# Designing a minibinder against a NIPSNAP domain-containing protein

A phenylalanine on one helix of the target, a NIPSNAP domain-containing protein, lies where two helices of a 94-residue minibinder meet its surface. Every structure and binding outcome described here is a computational prediction, and none comes from an experiment.

Target sequence: MDEVIDVFLEYKIDQNYVTQYEEYMPTVKRMLETFGAYDIKWFEAANDQPYLYVEMFKVNKHEHYEAIKSLRQAEENHFSKEFALFVDGGARKIHCWAFKQKKI

Starting binder sequence: MSKKEKELKELLKGDVAKFLDALLLILMVMAEKGIDDKDYEKDPEVNKMMKELIKALKKMPKKELQEFVKNGVFFAMAANKPNVAKEIREVAKQ

The predicted pose of the binder on its target:
């Protein structure tokens, strides 16, 4: 059984690009799946945090998390360059963390 | 020639990092078109782009080709796009 890692991405979208960003997310989902992500969930903030979004998904290998983090936080490749234009503050403001689920 | 085929050919004049970006471009086209790993050869654009990548990889020095197939991005893609990965790995074995 591979180790399950929960990955979180958090970023704010530039208000002028929200429609383009949301239209791009199906492509983002398919690219995440290409690099090993599954159970992908996408959230907008439910409070007074407009334009704040979170992605959550699982991967089974640390290397998959590292590849996704590297690609999402870059600006110079064909996956990330268009997406980075939507993000308020650019790719450097995309926060990405990996967690192992603890039993309660 | 599509815009993306033209971009691909320019990337294939570069180094290993540009070849990895060329692979990303192909994967992006597949993602945008909803093309499954099993079906990429059936799409004329993706098939042509893959053939150009393969042709260029065959000309790559062996050391750089090994660097390409050992890259973490390729590794992650290979687990989830085995048919694409197989074609590339066949070049690296030659």
């Amino acid at each position: 059984m591979d180790e399950v890692i929960d990955v979180f991405l958090e970023y704010k979208i530039d208000q002028n690009y929200v429609t383009q960003y949301e239209e791009y997310m199906p492509t983002v989902k398919r690219m995440l799946e290409t690099f090993g992500a599954y159970d992908i969930k996408w959230f907008e903030a439910a409070n007074d945090q407009p334009y704040l979004y979170v992605e959550m998904f699982k991967v089974n290998k640390h290397e998959h998390y590292e590849a996704i983090k590297s690609l999402r936080q870059a600006e110079e490749n064909h996956f990330s360059k268009e997406f980075a234009l939507f993000v308020d503050g650019g790719a450097r403001k995309i926060h990405c963390w990996a967690f192992k689920q603890k039993k309660i | 020639m599509s815009k993306k085929e033209k971009e691909l050919k320019e990337l294939l004049k570069g180094d290993v990092a540009k070849f990895l970006d060329a692979l990303l471009l192909i994967l992006m086209v597949m993602a945008e078109k909803g093309i499954d790993d099993k079906d990429y050869e059936k799409d004329p654009e993706v098939n042509k782009m893959m053939k150009e990548l393969i042709k260029a990889l065959k000309k790559m020095p062996k050391k750089e080709l090994q660097e390409f197939v050992k890259n973490g991005v390729f590794f992650a893609m290979a687990a989830n796009k085995p048919n694409v990965a197989k074609e590339i790995r066949e070049v690296a074995k030659q």

That phenylalanine is the target's Phe35. In the starting model, the binder's helix 2 runs past it and past the target's Met31, Asn77 and His78, while helix 5 extends from it toward the target's Lys61, Glu63 and His64. All edits are in the binder. Each design is built on, and compared with, the best design so far.

## Helix 2 and the nonpolar centre

The Ala31Ile variant's engagement with the target likely fades sharply. The binder's Ala31, in helix 2, rests against the target's Met31 and makes a backbone hydrogen bond to Arg30. With isoleucine there, the complex cannot be modelled reliably, so the cause is unclear. The starting design stays.

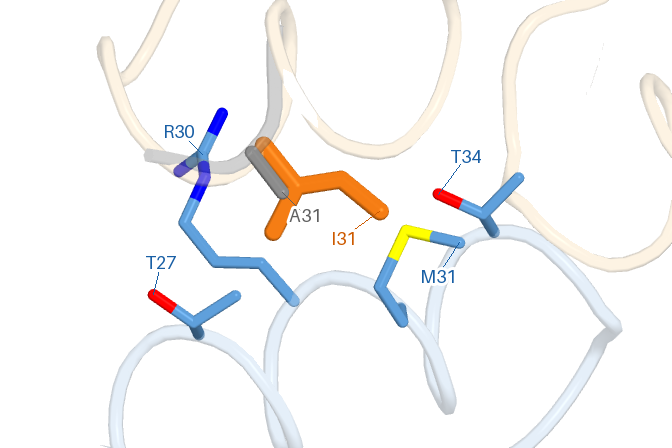
Ala31Ile laid onto the earlier pose near the target's Thr27, Arg30 and Met31, with the old side chain gray, the new one orange and target residues blue. Each close-up shows one of several predicted models, with close polar atoms joined by dashes; the text counts only contacts that most of the models share.

The Ala31Ile/Val73Met substitutions enhance predicted affinity for the target. The binder's Ile31 now lies against the target's Thr27, Arg30 and Met31. In helix 5, methionine keeps valine's contact with the target's Phe35 and exchanges Leu71 for Ala67. Since Ala31Ile alone fares poorly, Met73 makes the difference here, perhaps by letting the helices settle in a way that admits the isoleucine. Both edits are carried forward.

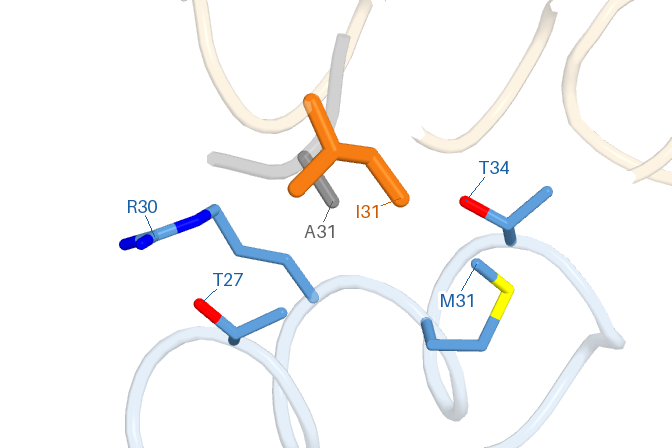
Ala31Ile beside the target's Thr27, Arg30, Met31 and Thr34.

In the presence of Leu24Met, predicted binding appears greatly diminished. The binder's Leu24, in helix 2, nestles among the target's Met31, Phe35, Leu71 and Asn77. Methionine is similarly nonpolar, yet the variant yields no dependable structure to explain the loss. Leucine stays.

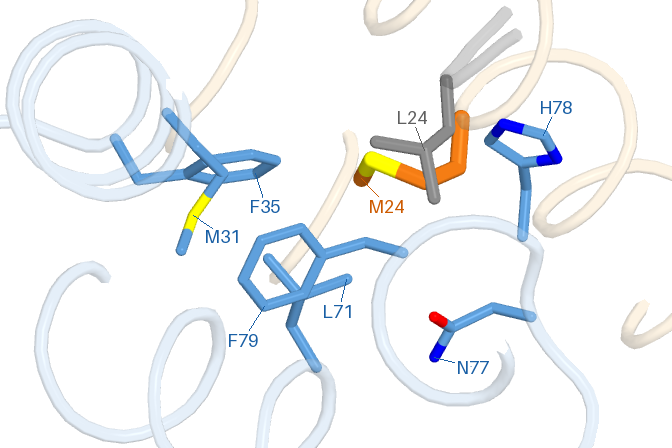
Leu24Met among the target's Met31, Phe35, Leu71, Asn77 and Phe79.

The Ile31Arg variant's engagement likely falls steeply. Isoleucine covers the target's Thr27, Arg30 and Met31, whereas the arginine variant cannot be placed with confidence. A positive charge beside the target's Arg30, at the expense of nonpolar contact, is a plausible cause. The edit is dropped.

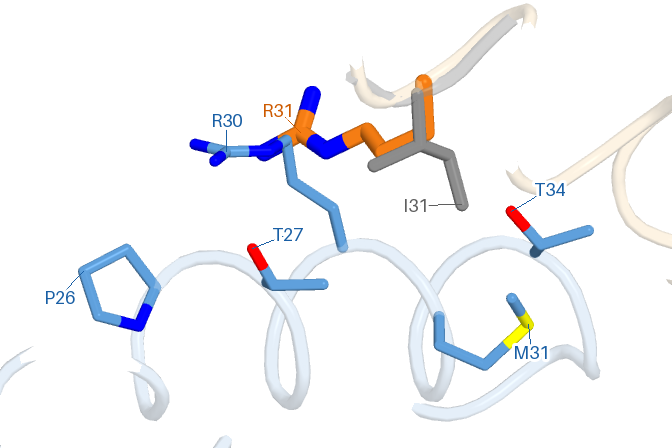
Ile31Arg laid onto the earlier pose near the target's Thr27, Arg30 and Met31.

## Helix 5 and the charged edge

The Glu45Leu/Ile54Val/Phe75Lys substitutions raise predicted affinity. Binder positions 45 and 54, in helix 3, have no persistent target contact before or after. In helix 5, Phe75 leans on the target's Lys61, Glu63 and His64, while lysine touches only Glu63. A positive side chain may suit that acidic neighbour, but the helix 3 edits could act through the binder's fold, so the credit cannot be assigned. All three are kept.

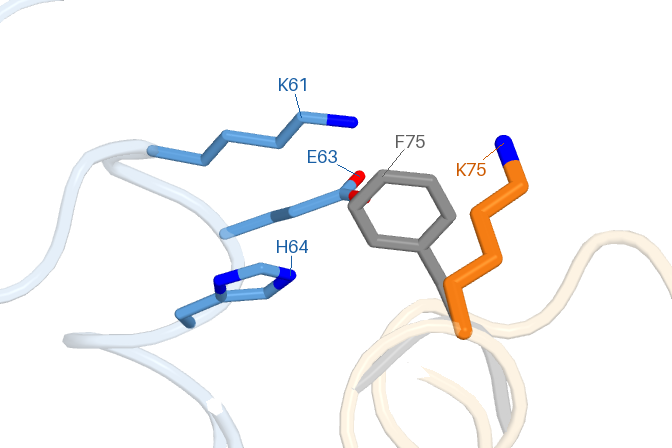
Phe75Lys facing the target's Lys61, Glu63 and His64.

With Ala79Asp, modelled binding appears enhanced. The binder's Ala79, in helix 5, only grazes the target. Aspartate forms a salt bridge with the target's Lys61 and both touches and hydrogen-bonds to His64, which seems to outweigh the nearby negative charge of Glu63. The binder's Asn80 also shifts its hydrogen bond from the backbone of the target's Glu33 to that of Thr34. This becomes the best design so far.

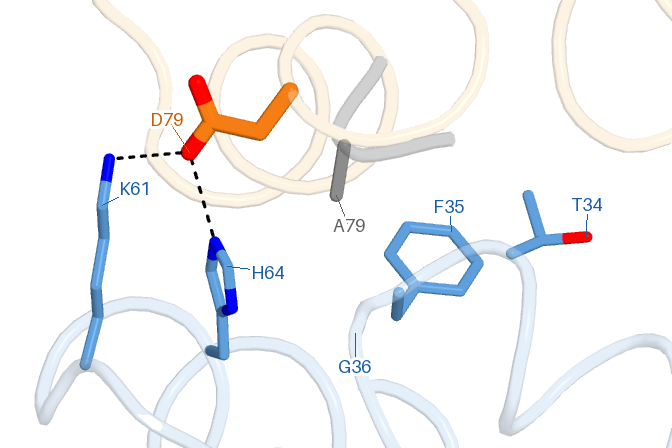
Ala79Asp with the target's Phe35, Lys61 and His64.

## Around the target's His78 and Phe35

The Asp21Asn/Leu25Asp variant's engagement likely weakens. In helix 2, Asp21 hydrogen-bonds to the side chain and backbone of the target's His78, and Leu25 rests against the same histidine. Asparagine retains only contact with the target's Asn77, the new aspartate scarcely reaches His78, and the binder's Leu11 loses hold of it too. Releasing the histidine probably explains the decline, though neither edit is tested alone. Both are discarded.

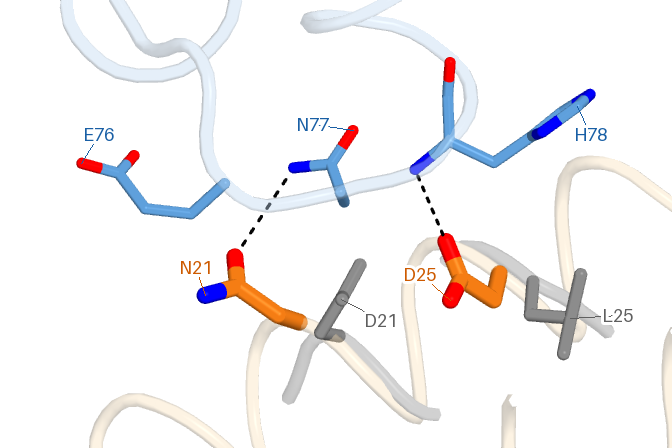
Asp21Asn/Leu25Asp beside the target's Glu76, Asn77 and His78.

The Met73Tyr substitution reduces predicted affinity. The binder's Met73 by now spans the target's Phe35, Ala67 and Leu71, but tyrosine meets only Phe35. A rigid ring apparently cannot follow this surface as a flexible chain does. Methionine remains.

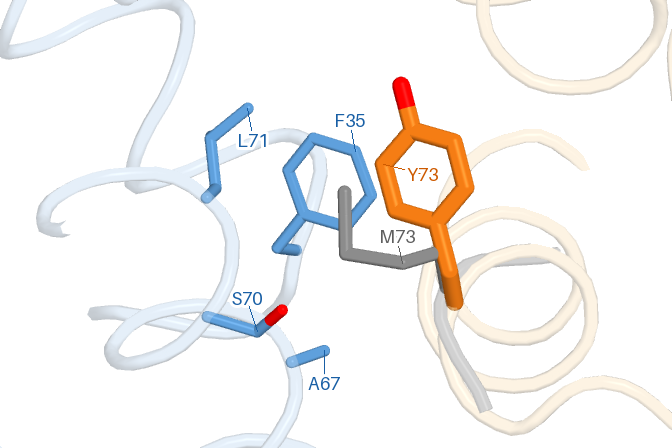
Met73Tyr against the target's Phe35, Ala67 and Leu71.

In the presence of Leu24Met, now on the updated binder, predicted binding appears essentially unaffected. Methionine keeps leucine's contact with the target's Phe35 and trades Leu71 and Asn77 for Met31 and Phe79, while the binder's Met28 loses the target's Met31. The exchange looks roughly even. The contrast with the earlier Leu24Met design suggests that tolerance depends on the rest of the binder. Leucine is retained.

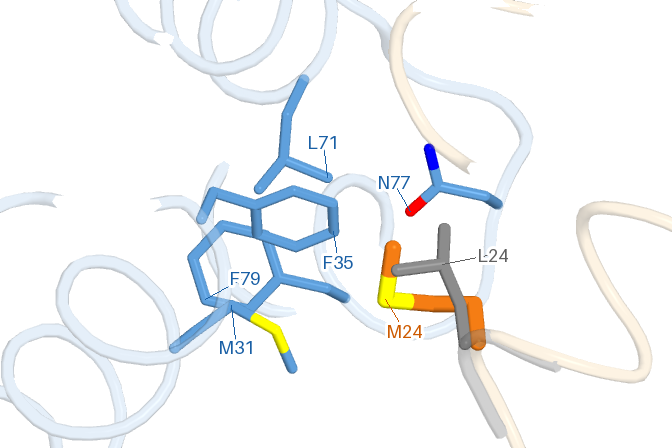
Leu24Met with the target's Met31, Phe35, Leu71, Asn77 and Phe79.

The Met73Ala/Met77Leu/Asn80Tyr variant's engagement likely drops markedly, and no reliable arrangement emerges for these helix 5 edits. Alanine lacks Met73's reach across the target's Phe35, Ala67 and Leu71, and tyrosine removes the Asn80 amide that bonds to the backbone of the target's Thr34. The binder's Met77 had only brushed Thr34 and Phe35. Any of the edits could contribute, and none is kept.

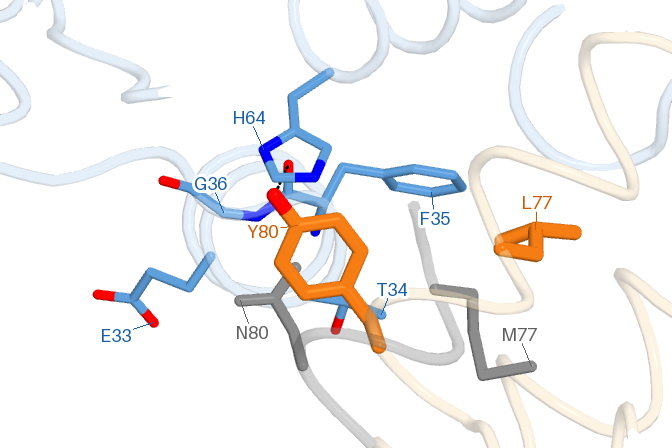
Asn80Tyr and Met77Leu near the target's Glu33, Thr34 and Phe35.

The Met28Asn substitution lowers predicted affinity. The binder's Met28, in helix 2, lies against the target's Met31, His78 and Phe79, of which asparagine keeps only Met31. The binder's Asp21 also loses a hydrogen bond to His78, although its Glu7 gains one. A short polar side chain seems a poor match for this largely nonpolar patch, and methionine stays.

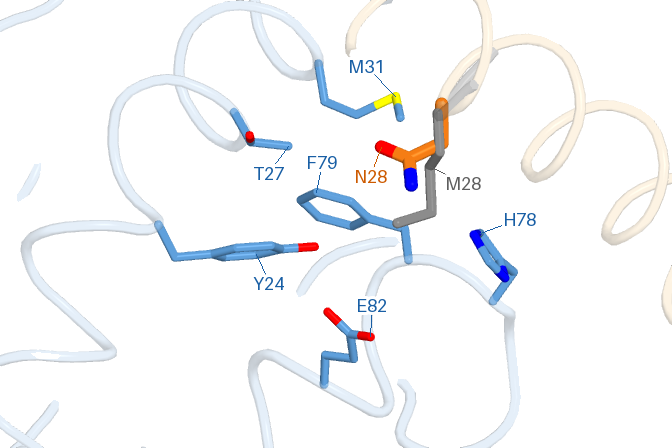
Met28Asn beside the target's Met31, His78 and Phe79.

## Facing the target's Ala67

With Gly72Pro, modelled binding appears unchanged. The binder's Gly72, in helix 5, hardly meets the target's Glu63 and Ala67, and proline only skims these and Glu66. Its ring apparently adds too little contact to matter, and the edit is not adopted.

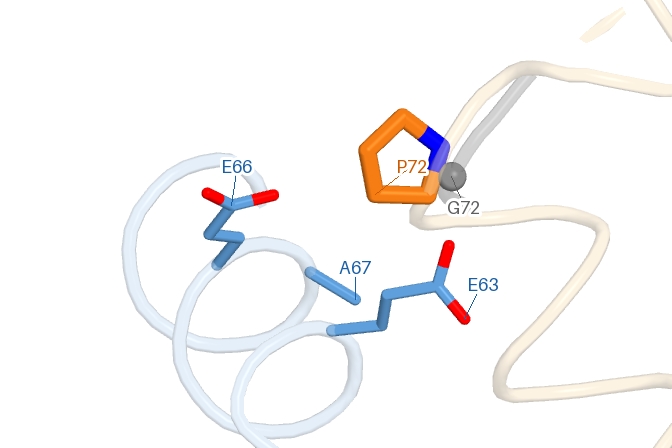
Gly72Pro opposite the target's Glu63, Glu66 and Ala67.

The Gly72Val variant's engagement likely intensifies. Valine sits firmly against the target's Glu63, Glu66 and Ala67, probably filling space that glycine leaves open between the alanine and the carbon chains of the glutamates. The binder's Lys75 no longer lies against Glu63, and its Asp79 is no longer close to that like charge. This is the new best design so far.

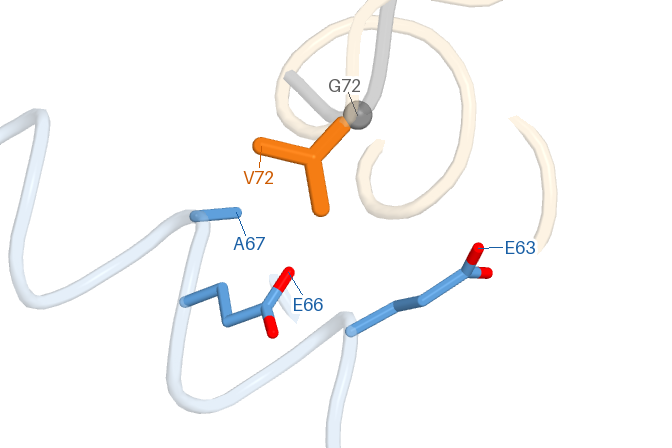
Gly72Val against the target's Glu63, Glu66 and Ala67.

## The centre and its polar borders

The Leu24Gly substitution reduces predicted affinity. Leucine here touches the target's Met31, Phe35, Leu71, Asn77 and Phe79, whereas glycine makes only faint contact with His78 and Phe79. The binder's Leu11, Val72 and Met73 lose contacts as well, suggesting that an empty centre loosens the wider interface. Leucine stays.

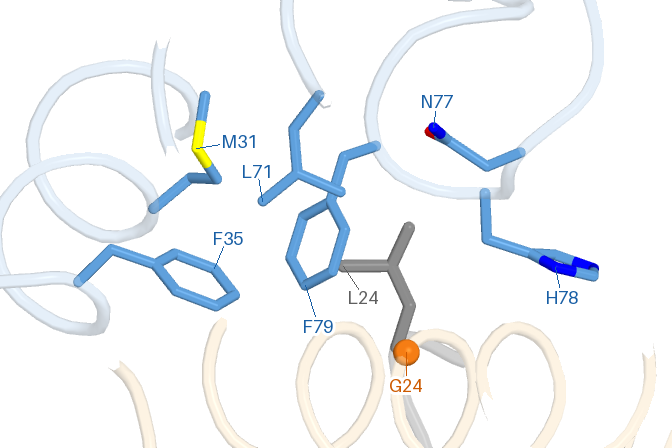
Leu24Gly amid the target's Met31, Phe35, Leu71, Asn77 and Phe79.

In the presence of Ala76Ile, predicted binding appears severely diminished. Both side chains, in helix 5, touch the target's Phe35 and His64. With isoleucine, however, the binder's Val72 loses the target's Glu66 and Ala67, and its Leu27 loses Thr34. The extra bulk may wedge the surfaces apart, and a new salt bridge from the binder's Lys4 to the target's Glu82 does not compensate. Alanine is kept.

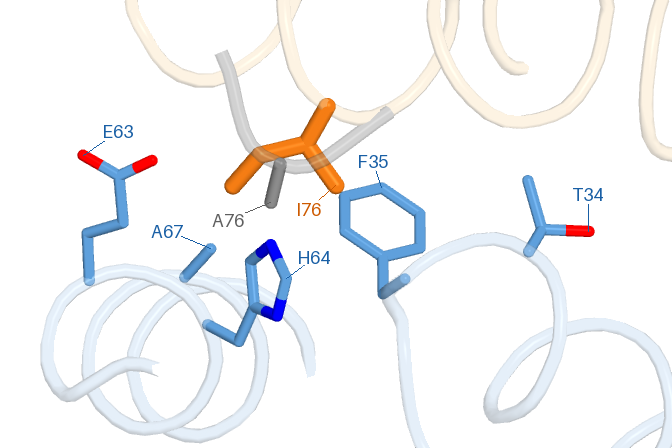
Ala76Ile beside the target's Phe35, His64 and Ala67.

The Met28Gln/Val72Ile/Asp79Arg variant's engagement likely fades substantially. Glutamine gives up methionine's contacts with the target's Met31, His78 and Phe79 for a hydrogen bond to Glu82. Isoleucine keeps the target's Glu66 and Ala67 but loses Glu63, and arginine puts a like charge beside Lys61 where aspartate made a salt bridge. A salt bridge between the binder's Lys75 and the target's Glu63 also disappears. The losses cannot be apportioned, and the edits are set aside.

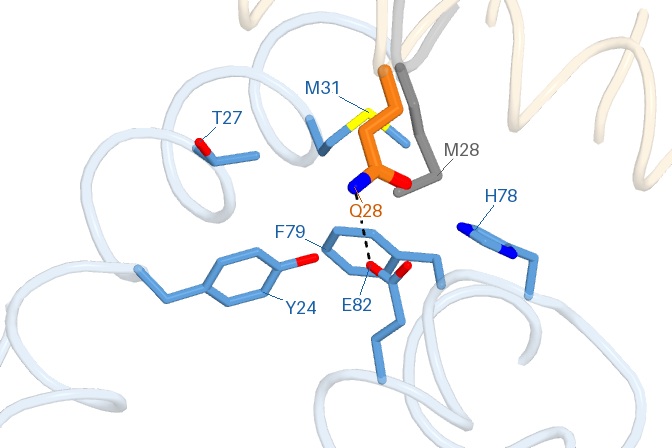
Met28Gln near the target's Met31, His78, Phe79 and Glu82.

The Leu11Asn/Val72Lys/Met73Trp substitutions greatly reduce predicted affinity. In helix 1, asparagine replaces leucine's nonpolar contact with the target's His78 by a hydrogen bond. Lysine abandons valine's close fit and merely grazes the target's Glu66, while tryptophan, like tyrosine before it, reaches only Phe35. The binder's Leu24 also loses Phe35. Poorer nonpolar packing is a likely shared cause, and none of the edits is retained.

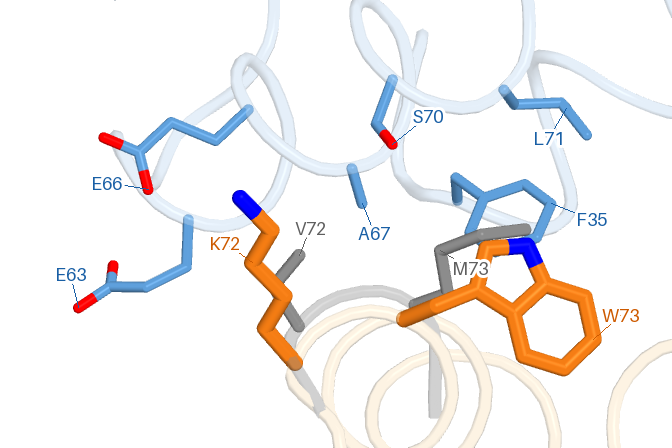
Met73Trp and Val72Lys with the target's Phe35, Glu66, Ala67 and Leu71.

With Val72His/Asp79Leu/Asn80Glu, modelled binding appears much diminished. Histidine keeps valine's partners and adds a hydrogen bond to the target's Glu63. Leucine touches the target's Lys61 and His64 without aspartate's polar bonds, and glutamate touches Thr34 and Gly36 without asparagine's backbone hydrogen bond. The binder's Ala76 also parts from the target's Phe35. These losses may outweigh the new bond, though no edit is isolated. The best design so far stands.

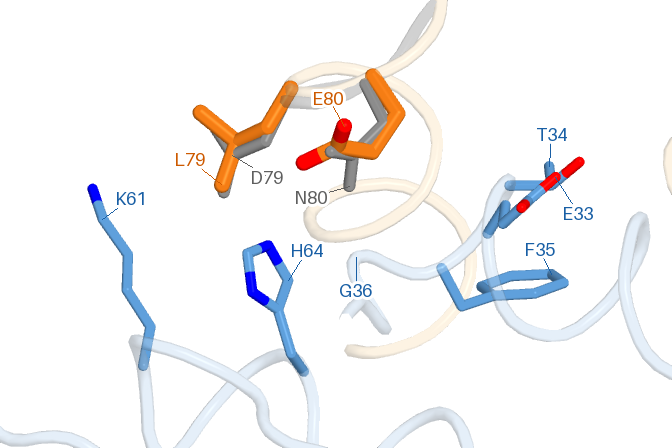
Asn80Glu and Asp79Leu near the target's Thr34, Gly36, Lys61 and His64.

## What the target wants from a binder

The best design overall carries Ala31Ile/Glu45Leu/Ile54Val/Gly72Val/Val73Met/Phe75Lys/Ala79Asp. It is predicted to bind far better than the starting design, and its interface is modelled with confidence.

Final binder sequence: MSKKEKELKELLKGDVAKFLDALLLILMVMIEKGIDDKDYEKDPLVNKMMKELVKALKKMPKKELQEFVKNVMFKAMADNKPNVAKEIREVAKQ

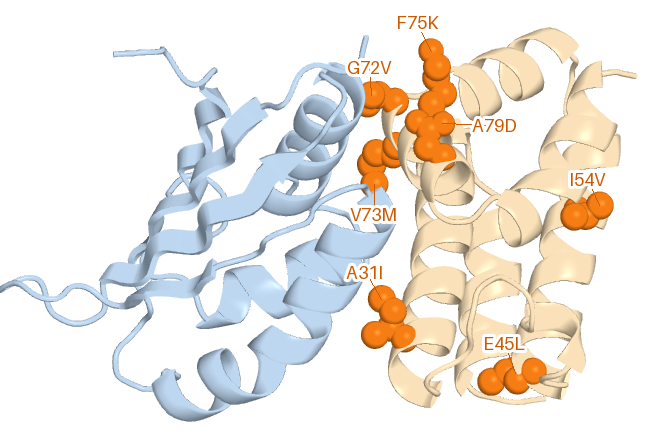
The whole final complex, with the target pale blue, the binder pale orange and the side chains that differ from the start as orange spheres.

The predictions favor a closely fitted nonpolar centre around the target's Met31, Phe35, Ala67, Leu71 and Phe79. The binder supplies it with leucine at 24, flexible methionines at 28 and 73, a compact valine at 72 and a small alanine at 76. Isoleucine at 31 is favored in combination with Met73.

At the borders, the predictions favor matched polar partners. Aspartate at binder position 79, facing the target's Lys61 and His64, has the clearest support. Lys75 against the target's Glu63, Asn80 against the backbone of Thr34, and Asp21 with Leu11 and Leu25 around His78 also look worth keeping, although these are tested only in combined edits.

The predictions disfavor aromatic rings at binder position 73, extra bulk at 76, glycine at 24, polar amides at 28, and arginine facing the target's Arg30 or, less certainly, Lys61. In these models, a new hydrogen bond does not rescue a design that gives up close nonpolar contact.